# Tuning a nanobody against BolA

Target, the bacterial DNA-binding transcriptional regulator BolA: MTTTTTRKDSIQSKLLHALAPVHLDVENESRMHSVPVGSETHFKVLVVSEAFRGLSPVERHRRVNEILREEFRAGLHALTIRAMTPDEWERQGGAGFQSPACLGGSKADPGAKSG

Starting binder, a 126-residue nanobody: QVQLVESGGGLVQAGGSLRLSCAASGNVFSGNTVGWYRQTPGSQRELVATIRFSASGTAGNTNYVDSVKGRFTISGDNAKNTVYLQMSSLKPEDTAVYYCNLEIYDERYFEFSQYWGQGTQVTVSS

Here is the predicted structure of the unmutated complex.
């Protein structure tokens, strides 16, 4: 466990602790926006947890917002979160997180098609 | 991408009024919820009011925290990509940075997105 104060690390640690997910991806998307290099203002999160079972989409959203309240206080500008149960994730093709429209990437991924 | 810009803050005497605006970079409100939040130093960001837009872009349900009911009114003009917070009977306790928030849900992917503006300062003097 790192003691750095990066927002990626903080989001990852808090979600792991609160939701015990079977799958968690945290991606800093700040470079896709007109912000300084190294910014931590825009994140995308995929979190798969049994803790979401029986919760409506709104309830899942509220749960995540409560967990990450300090991050929004500290300057998180945008958060996109996919919050699923393991069953829901498997029905969505959970063996891989793939987007055909981006040929293996959706954002300014150096390995994806330029421009 | 989505950008939200708040304006209309400033210094006002207790009992006075201000109108805050939240302008979006495009037509992003239809089918979504827009809210105003506020934050004082050392405190967490607190909800003030929300407004939900129908899929056709008509402003609909509003909600308010108890401390502002009867004094603040949230409204929207989707044609102008703008949501307003009309604040009346202002009290020193309303002093805060006010933030606009947009929540988008994409049920195809179980995906919630939220976007925040940079905030506008409201200062209420006695």
């Amino acid at each position: 466990m790192t003691t750095t104060t990066t927002r990626k690390d903080s989001i990852q640690s808090k979600l792991l602790h609160a939701l015990a997910p079977v799958h968690l991806d945290v991606e800093n998307e700040s470079r896709m926006h007109s912000v300084p290099v190294g910014s931590e203002t825009h994140f995308k999160v995929l979190v798969v947890s049994e803790a979401f079972r029986g919760l409506s989409p709104v309830e899942r959203h509220r749960r995540v917002n409560e967990i990450l309240r300090e991050e929004f206080r500290a300057g998180l500008h945008a958060l996109t979160i996919r919050a699923m149960t393991p069953d829901e994730w498997e029905r969505q093709g959970g063996a891989g997180f793939q987007s055909p429209a981006c040929l293996g990437g959706s954002k300014a991924d150096p390995g994806a098609k330029s421009g | 991408q989505v950008q939200l810009v708040e304006s209309g803050g400033g210094l006002v005497q207790a009992g006075g009024s201000l109108r805050l605006s939240c302008a979006a970079s495009g037509n992003v409100f239809s089918g979504n919820t827009v809210g105003w939040y506020r934050q004082t130093p050392g405190s967490q960001r607190e909800l003030v009011a929300t407004i939900r837009f129908s899929a056709s872009g008509t402003a609909g349900n509003t909600n308010y925290v108890d401390s502002v009911k009867g004094r603040f009114t949230i409204s929207g003009d989707n044609a102008k990509n703008t949501v307003y917070l009309q604040m009346s009977s202002l009290k020193p306790e309303d002093t805060a940075v006010y933030y606009c928030n947009l929540e988008i849900y994409d049920e195809r992917y179980f995906e919630f997105s939220q976007y925040w503006g940079q905030g506008t300062q409201v200062t209420v003097s006695s």

The site centres on a target strand, Ala78 to Met84, and nearby helices bearing Pro57, His61, Glu88 and Gln92. The binder's third complementarity-determining region (CDR3) runs alongside it, with binder Phe110, Phe112, Gln114 and Trp116 forming backbone hydrogen bonds to target Ala83, Ile81, Leu79 and His77, respectively.

Numbering is sequential along each chain, without an antibody scheme. Every mutation is in the binder, and each variant is compared with its parent sequence, the best design so far. All structures and changes in binding are computed rather than measured.

## 1. Tyr109Glu + Tyr115Val

Problem: Does the Tyr109Glu + Tyr115Val variant enhance binding to BolA?

Solution: No, it reduces predicted binding. Binder position 109 trades packing against target Arg82 for a salt bridge and a backbone hydrogen bond. Val115 only grazes target Ala78, where tyrosine rested, and the binder shifts. The new charge pair apparently cannot offset the lost packing. The parent sequence stays.

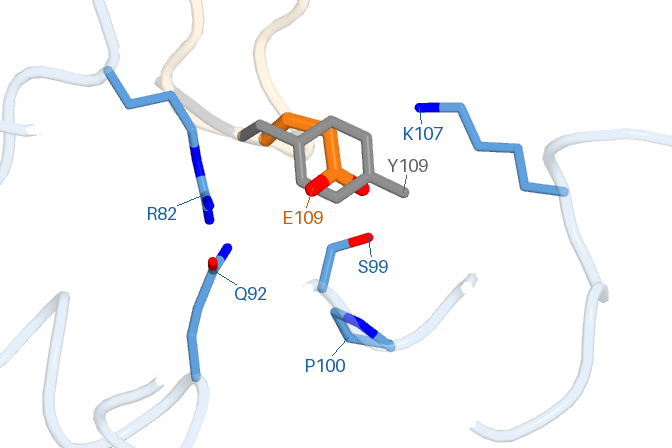
Tyr109Glu near target Arg82 and Gln92, with the old side chain gray, the new one orange and target residues blue. Here and below, any dashes link polar atoms that lie close in one sampled model; the text goes by what most predictions agree on, which may be fewer bonds.

## 2. Tyr105Met + Phe112Ile + Tyr115Asn

Problem: Does Tyr105Met + Phe112Ile + Tyr115Asn confer improved recognition of the target?

Solution: No, predicted recognition worsens. The mutations remove aromatic rings that cover target Pro57, Val58, His61 and Ala78. The variant cannot be placed reliably, so its new contacts are unknown, and it is dropped.

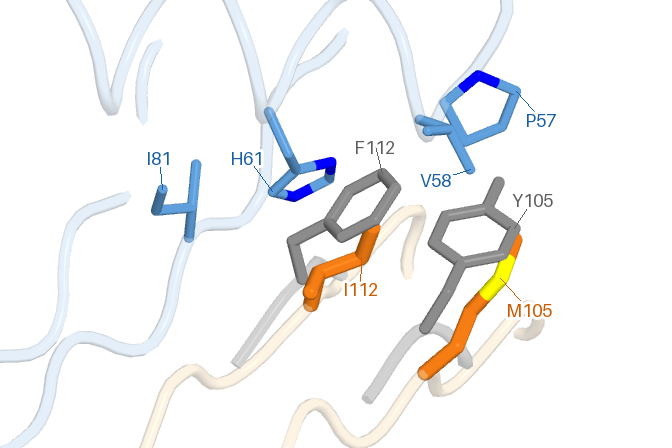
Phe112Ile and Tyr105Met near target Pro57, Val58, His61 and Ile81.

## 3. Tyr105Phe + Tyr109Arg

Problem: Briefly, what does Tyr105Phe + Tyr109Arg do to binding?

Solution: It has essentially no predicted effect. The binder shifts, and its ring at 105 moves from target Pro57 to His61. Binder Arg109 gains a backbone hydrogen bond to target Arg82 but brings two positive charges together, effects that may cancel. The parent sequence stays.

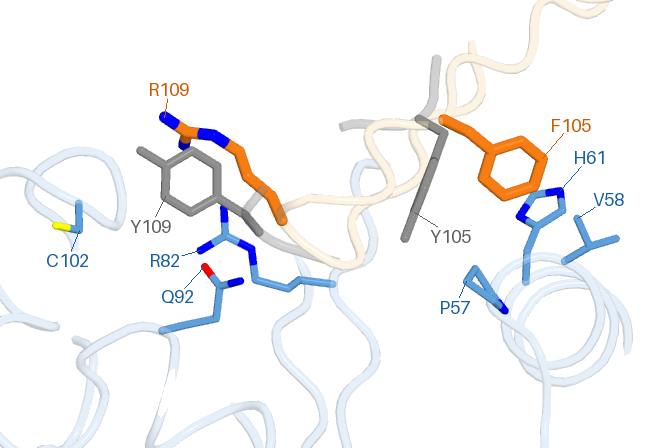
Tyr109Arg and Tyr105Phe near target Pro57, His61 and Arg82.

## 4. Phe110Leu + Phe112Tyr

Problem: Does Phe110Leu + Phe112Tyr reduce binding to the target?

Solution: No, predicted binding holds about level. Binder Tyr112 keeps phenylalanine's contacts, whereas Leu110 loses the backbone bond to target Ala83 and the packing against Met84, Glu88 and Gln92. The contacts do not explain why this costs so little. Neither mutation is kept.

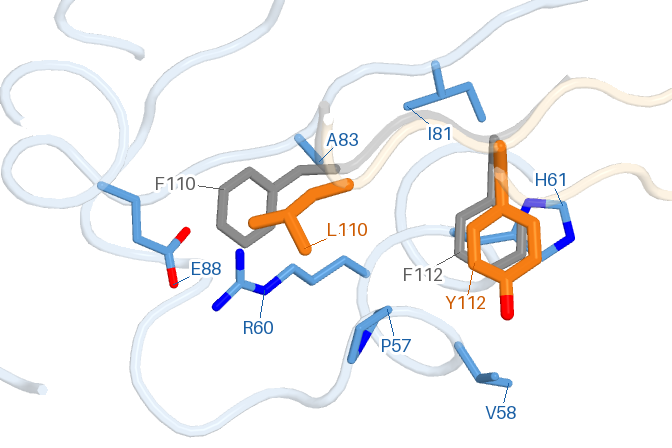
Phe112Tyr and Phe110Leu near target His61, Ile81, Ala83 and Glu88.

## 5. Phe110Tyr + Tyr115His

Problem: Does the Phe110Tyr + Tyr115His variant weaken or strengthen the association?

Solution: It is predicted to weaken it. One mutation adds a hydroxyl to the ring beside target Glu88, and the other puts a smaller, more polar ring at the position facing target Ala78. No dependable structure emerges to separate their effects, and the variant is discarded.

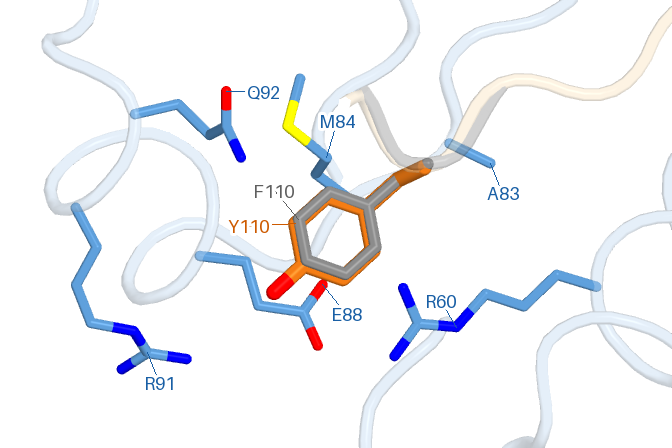
Phe110Tyr near target Met84, Glu88 and Gln92.

## 6. Glu111Leu + Gln114Leu

Problem: Does the Glu111Leu + Gln114Leu variant enhance binding?

Solution: No, computed binding falls. In the parent sequence, Glu111 forms a salt bridge with target Arg82, and Gln114 hydrogen-bonds to target Asn65. A leucine side chain can do neither, which may explain the result, although the variant's placement is uncertain. Both mutations are dropped.

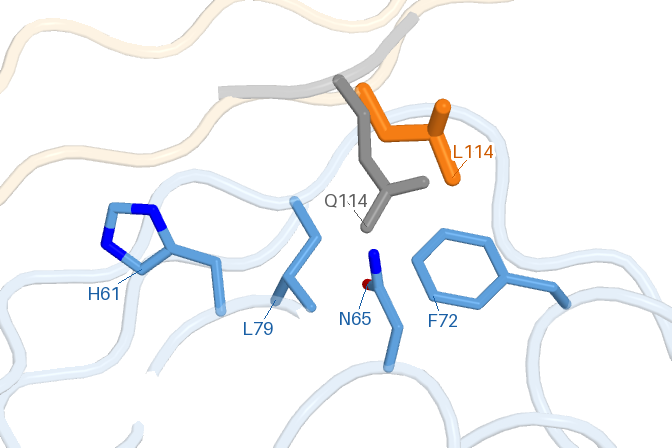
Gln114Leu near target His61, Asn65, Phe72 and Leu79.

## 7. Phe110Asn + Tyr115Pro

Problem: Does Phe110Asn + Tyr115Pro improve recognition of BolA?

Solution: No; predicted recognition is about the same. Binder Asn110 only brushes the target, Pro115 makes no lasting contact, and hydrogen bonds to target Thr80 and Asn65 disappear. The shifted binder may compensate through its framework, where Gln44 now meets target Arg73 and Arg45 bonds to target His77. The parent sequence stays.

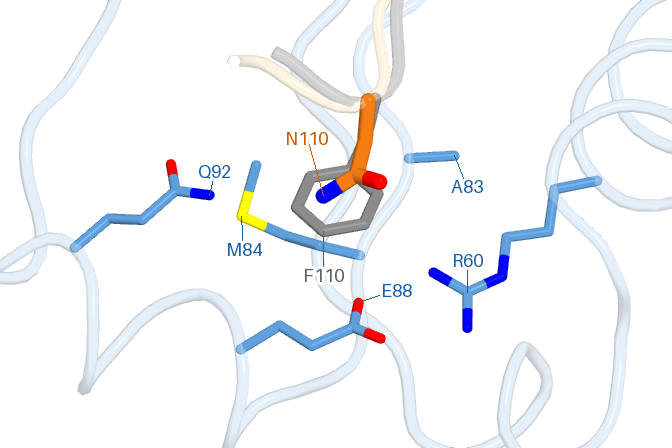
Phe110Asn near target Ala83, Met84, Glu88 and Gln92.

## 8. Tyr109Gln + Gln114Trp

Problem: In short, how does Tyr109Gln + Gln114Trp affect binding?

Solution: It impairs predicted binding. The binder gives up the ring lying against target Arg82 and the amide bonded to target Asn65. Tryptophan may be too bulky here, but there is no trustworthy structure to confirm it. The variant is set aside.

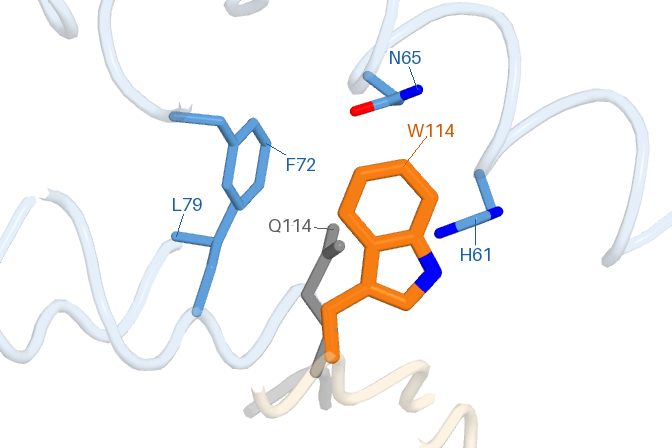
Gln114Trp near target His61, Asn65 and Phe72.

## 9. Tyr109Arg + Phe110Tyr

Problem: Does Tyr109Arg + Phe110Tyr reduce binding?

Solution: No, it increases predicted binding, and this variant becomes the parent sequence. Binder Tyr110 preserves the backbone bond to target Ala83 and the packing against Met84, Glu88 and Gln92, a partly polar patch that may suit a hydroxyl. Binder Arg109 hydrogen-bonds to target Arg82 through its own backbone and also bonds to the backbone of target Phe97.

These bonds may outweigh arginine's closeness to the positive target residues Lys44 and Arg82, and the loss of binder Glu111's salt bridge. Neither mutation brings a gain with its earlier partner (variants 3 and 5), so the credit belongs to the pair.

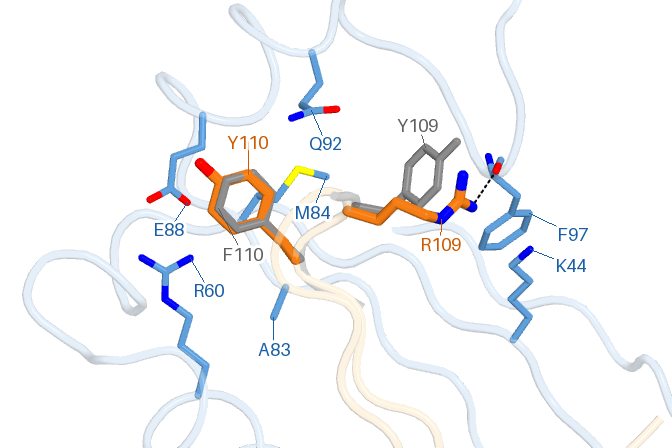
Phe110Tyr and Tyr109Arg near target Lys44, Met84, Glu88 and Phe97.

## 10. Arg109Ser + Glu111His + Phe112Thr

Problem: Does Arg109Ser + Glu111His + Phe112Thr weaken or strengthen the association?

Solution: It greatly weakens the predicted association. The binder loses the arginine reaching target Phe97, the acid beside target Arg82 and the ring against target His61. With no reliable placement, no single mutation can be blamed. None is kept.

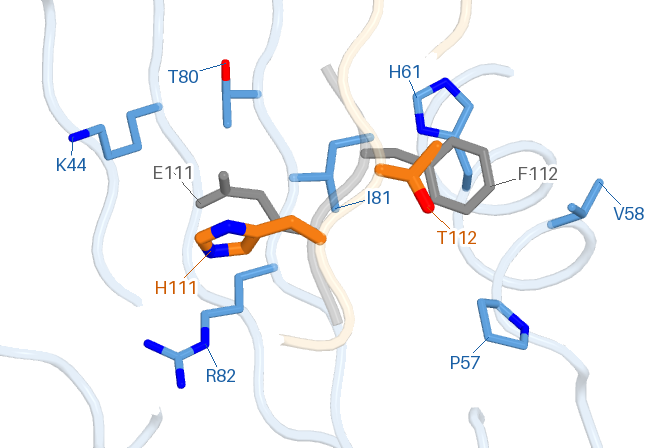
Phe112Thr and Glu111His near target His61, Thr80, Ile81 and Arg82.

## 11. Ser56Gly + Tyr105Asp + Gln114Gly

Problem: Does the Ser56Gly + Tyr105Asp + Gln114Gly variant enhance binding?

Solution: No, it reduces modelled binding. Binder Gly114 keeps the backbone bond to target Leu79 but has no side chain to reach Asn65 or Phe72. Binder Asp105 leaves target Pro57, while position 56 has no stable contact before or after. Backbone pairing alone seems insufficient, and the parent sequence stays.

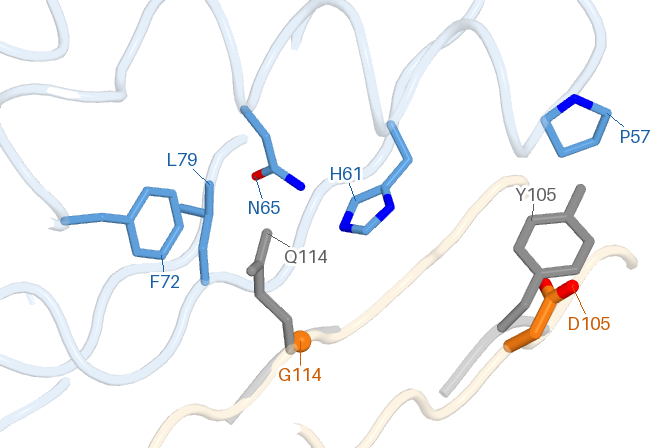
Gln114Gly and Tyr105Asp near target Pro57, Asn65, Phe72 and Leu79.

## 12. Arg109Tyr + Gln114Met

Problem: Does Arg109Tyr + Gln114Met confer improved recognition?

Solution: No, recognition is predicted to worsen. Binder Met114 lies against target His61 and Phe72 but lacks the bond to Asn65. Binder Tyr109 exchanges hydrogen bonds for packing against target Arg82. The Glu111 salt bridge returns, apparently without making up for those bonds. The variant is dropped.

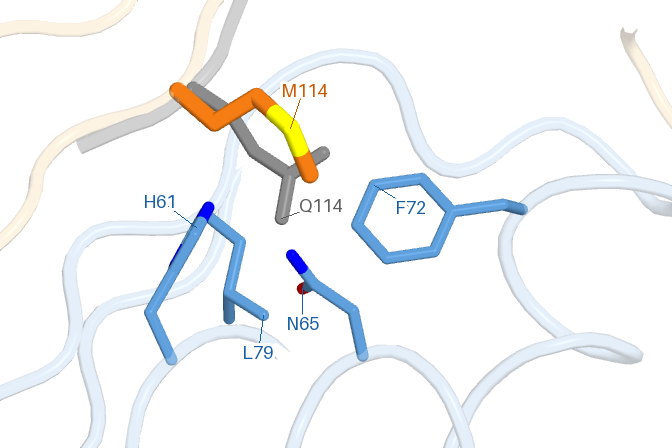
Gln114Met near target His61, Asn65 and Phe72.

## 13. Glu103Asn + Tyr105Phe + Tyr110His

Problem: Briefly, what does Glu103Asn + Tyr105Phe + Tyr110His do to binding?

Solution: It impairs computed binding. Binder Asn103 still bonds to target His61, but Phe105 only skims target Pro57, and His110 retains target Met84 while losing Glu88 and Gln92. Thinner packing is a plausible cause, along with lost bonds from binder Arg108 and Arg109. The parent sequence stays.

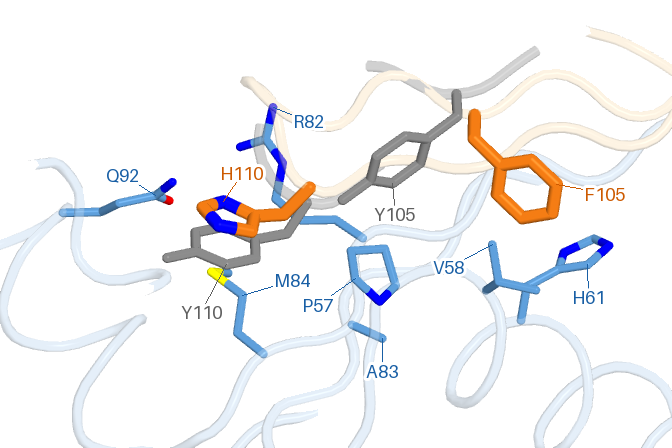
Tyr110His and Tyr105Phe near target Pro57, Met84 and Gln92.

## 14. Phe29Leu + Phe112Val + Ser113Thr

Problem: Does Phe29Leu + Phe112Val + Ser113Thr reduce binding to BolA?

Solution: No, predicted binding increases, and all three mutations enter the parent sequence. Binder Val112 keeps the contacts with target His61 and Ile81, and Thr113 those with target Thr80. Position 29 still has no stable contact. Elsewhere, binder Tyr105 reaches target Val58 and Glu111 regains its salt bridge, while Arg109 leaves target Lys44 and Phe97.

Valine and threonine branch at the beta carbon and favor extended backbones, so they may steady the pairing with the target strand, though neither is tested alone.

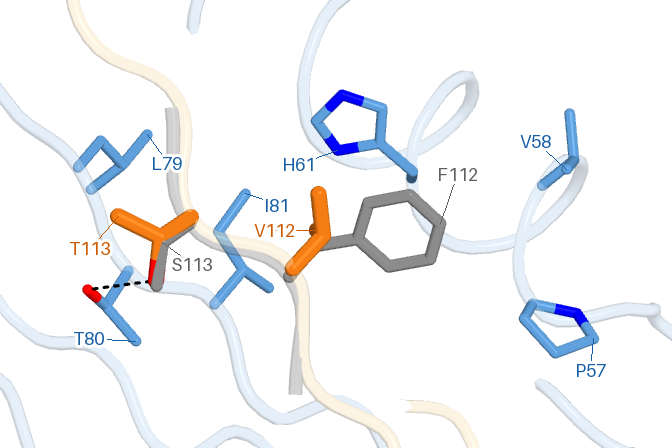
Phe112Val and Ser113Thr near target His61, Thr80 and Ile81.

## 15. Ser54Thr + Glu107Tyr + Gln114Asn

Problem: Does Ser54Thr + Glu107Tyr + Gln114Asn weaken or strengthen the association?

Solution: It sharply weakens the modelled association. The binder's shorter Asn114 loses target Asn65 and Phe72 but hydrogen-bonds to His61. Binder position 107 still rests against target Pro57, and 54 makes no lasting contact either way. These modest changes do not explain so large a drop. The parent sequence stays.

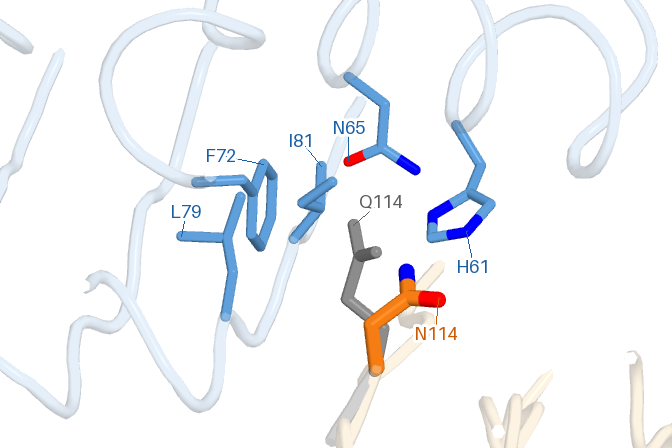
Gln114Asn near target His61, Asn65, Phe72 and Leu79.

## 16. Tyr105Ile + Glu107Tyr + Gln114Asn

Problem: Does the Tyr105Ile + Glu107Tyr + Gln114Asn variant enhance binding?

Solution: Yes, it enhances predicted binding and becomes the parent sequence. Binder Ile105 withdraws from target His61 and only grazes Val58. Binder Asn114 bonds to target His61, and Val112 joins Tyr107 against target Pro57. The binder's Glu103 hydrogen bond and Glu111 salt bridge are lost.

This sequence differs from variant 15 only in having Ile105 and retaining Ser54, so those positions account for the reversal. Perhaps removing the ring at 105 lets its neighbors settle around target Pro57 and His61.

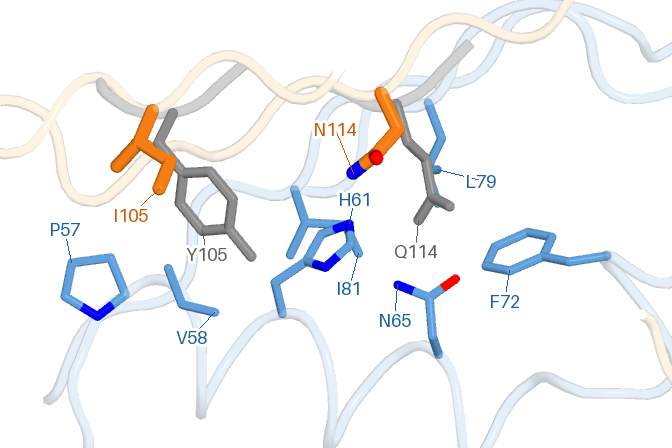
Gln114Asn and Tyr105Ile near target Pro57, Val58 and His61.

## 17. Ile105Asp + Thr113Ser + Asn114Pro

Problem: Does Ile105Asp + Thr113Ser + Asn114Pro improve recognition?

Solution: No, predicted recognition is much worse. Binder Pro114 touches the target strand but loses the bonds to target Leu79 and His61. Ser113 loses its bond to target Thr80, Asp105 finds no stable partner, and the binder shifts. Proline lacks a backbone amide hydrogen, which probably disrupts strand pairing. The variant is discarded.

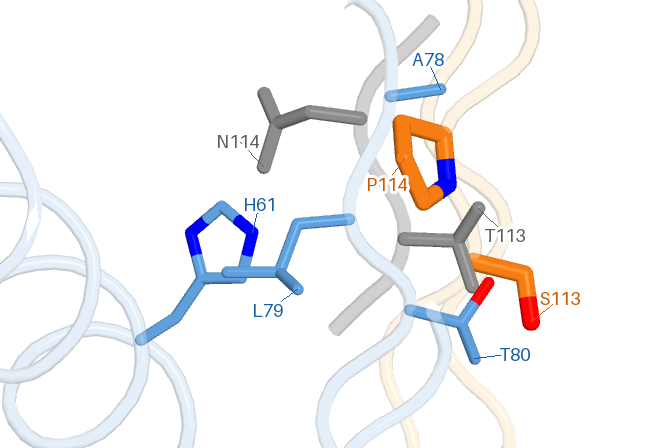
Asn114Pro and Thr113Ser near target His61, Ala78, Leu79 and Thr80.

## 18. Arg108Asp + Arg109Tyr + Tyr110Phe

Problem: In short, how does Arg108Asp + Arg109Tyr + Tyr110Phe affect binding?

Solution: It severely impairs predicted binding. Binder Asp108 keeps the backbone bond to target Gln92, while Tyr109 swaps its bond to target Arg82 for packing. The binder shifts, and Phe110 leaves target Gln92 and reaches Pro57 and Arg60. The Glu111 salt bridge returns, so the contacts do not fully explain the drop; a more negative loop near target Glu88 may contribute. The parent sequence stays.

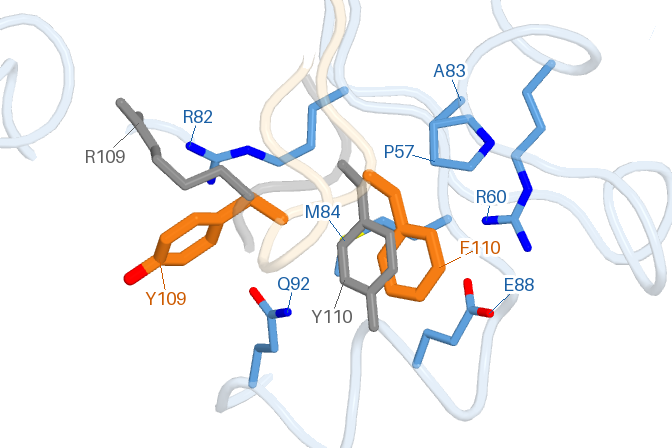
Tyr110Phe and Arg109Tyr near target Pro57, Arg60, Arg82 and Glu88.

## What BolA wants from a binder

The best design overall is variant 16: QVQLVESGGGLVQAGGSLRLSCAASGNVLSGNTVGWYRQTPGSQRELVATIRFSASGTAGNTNYVDSVKGRFTISGDNAKNTVYLQMSSLKPEDTAVYYCNLEIIDYRRYEVTNYWGQGTQVTVSS

It carries Phe29Leu + Tyr105Ile + Glu107Tyr + Tyr109Arg + Phe110Tyr + Phe112Val + Ser113Thr + Gln114Asn. Its predicted binding is far better than the starting nanobody's, with moderate confidence in the modelled interface.

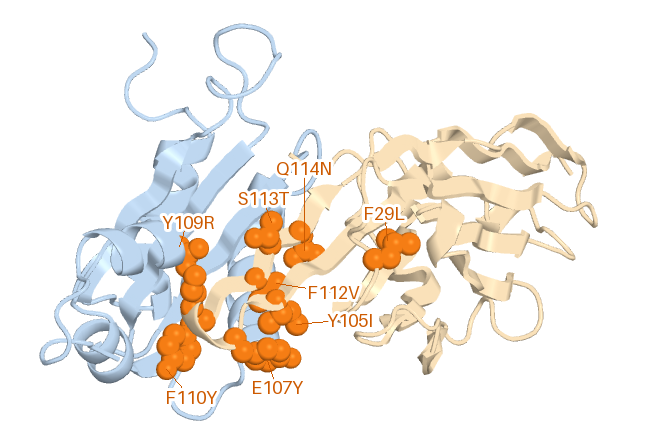
The final complex, with the target pale blue, the binder pale orange and side chains that differ from the start as orange spheres.

The predictions favor an extended CDR3 whose positions 110, 112, 114 and 116 pair with the backbone of target Ala83, Ile81, Leu79 and His77. Side-chain preferences are inferences, since the mutations come in groups. Binder Arg109 and Tyr110 work well together, with the ring covering target Met84, Glu88 and Gln92. Position 112 needs to pack against target His61, and valine suffices alongside Thr113, whose hydroxyl suits target Thr80. Position 114 favors an amide: glutamine reaching target Asn65, or asparagine reaching target His61 in the company of binder Ile105 and Tyr107. Binder tyrosines at 107 and 115 cover target Pro57 and Ala78.

The predictions disfavor variants with proline, glycine or hydrophobic residues at binder position 114, aspartate at 105 or 108, or a replacement for Glu111. A salt bridge to target Arg82 is a poor guide by itself: several variants gain one and fare worse, while the best design has none.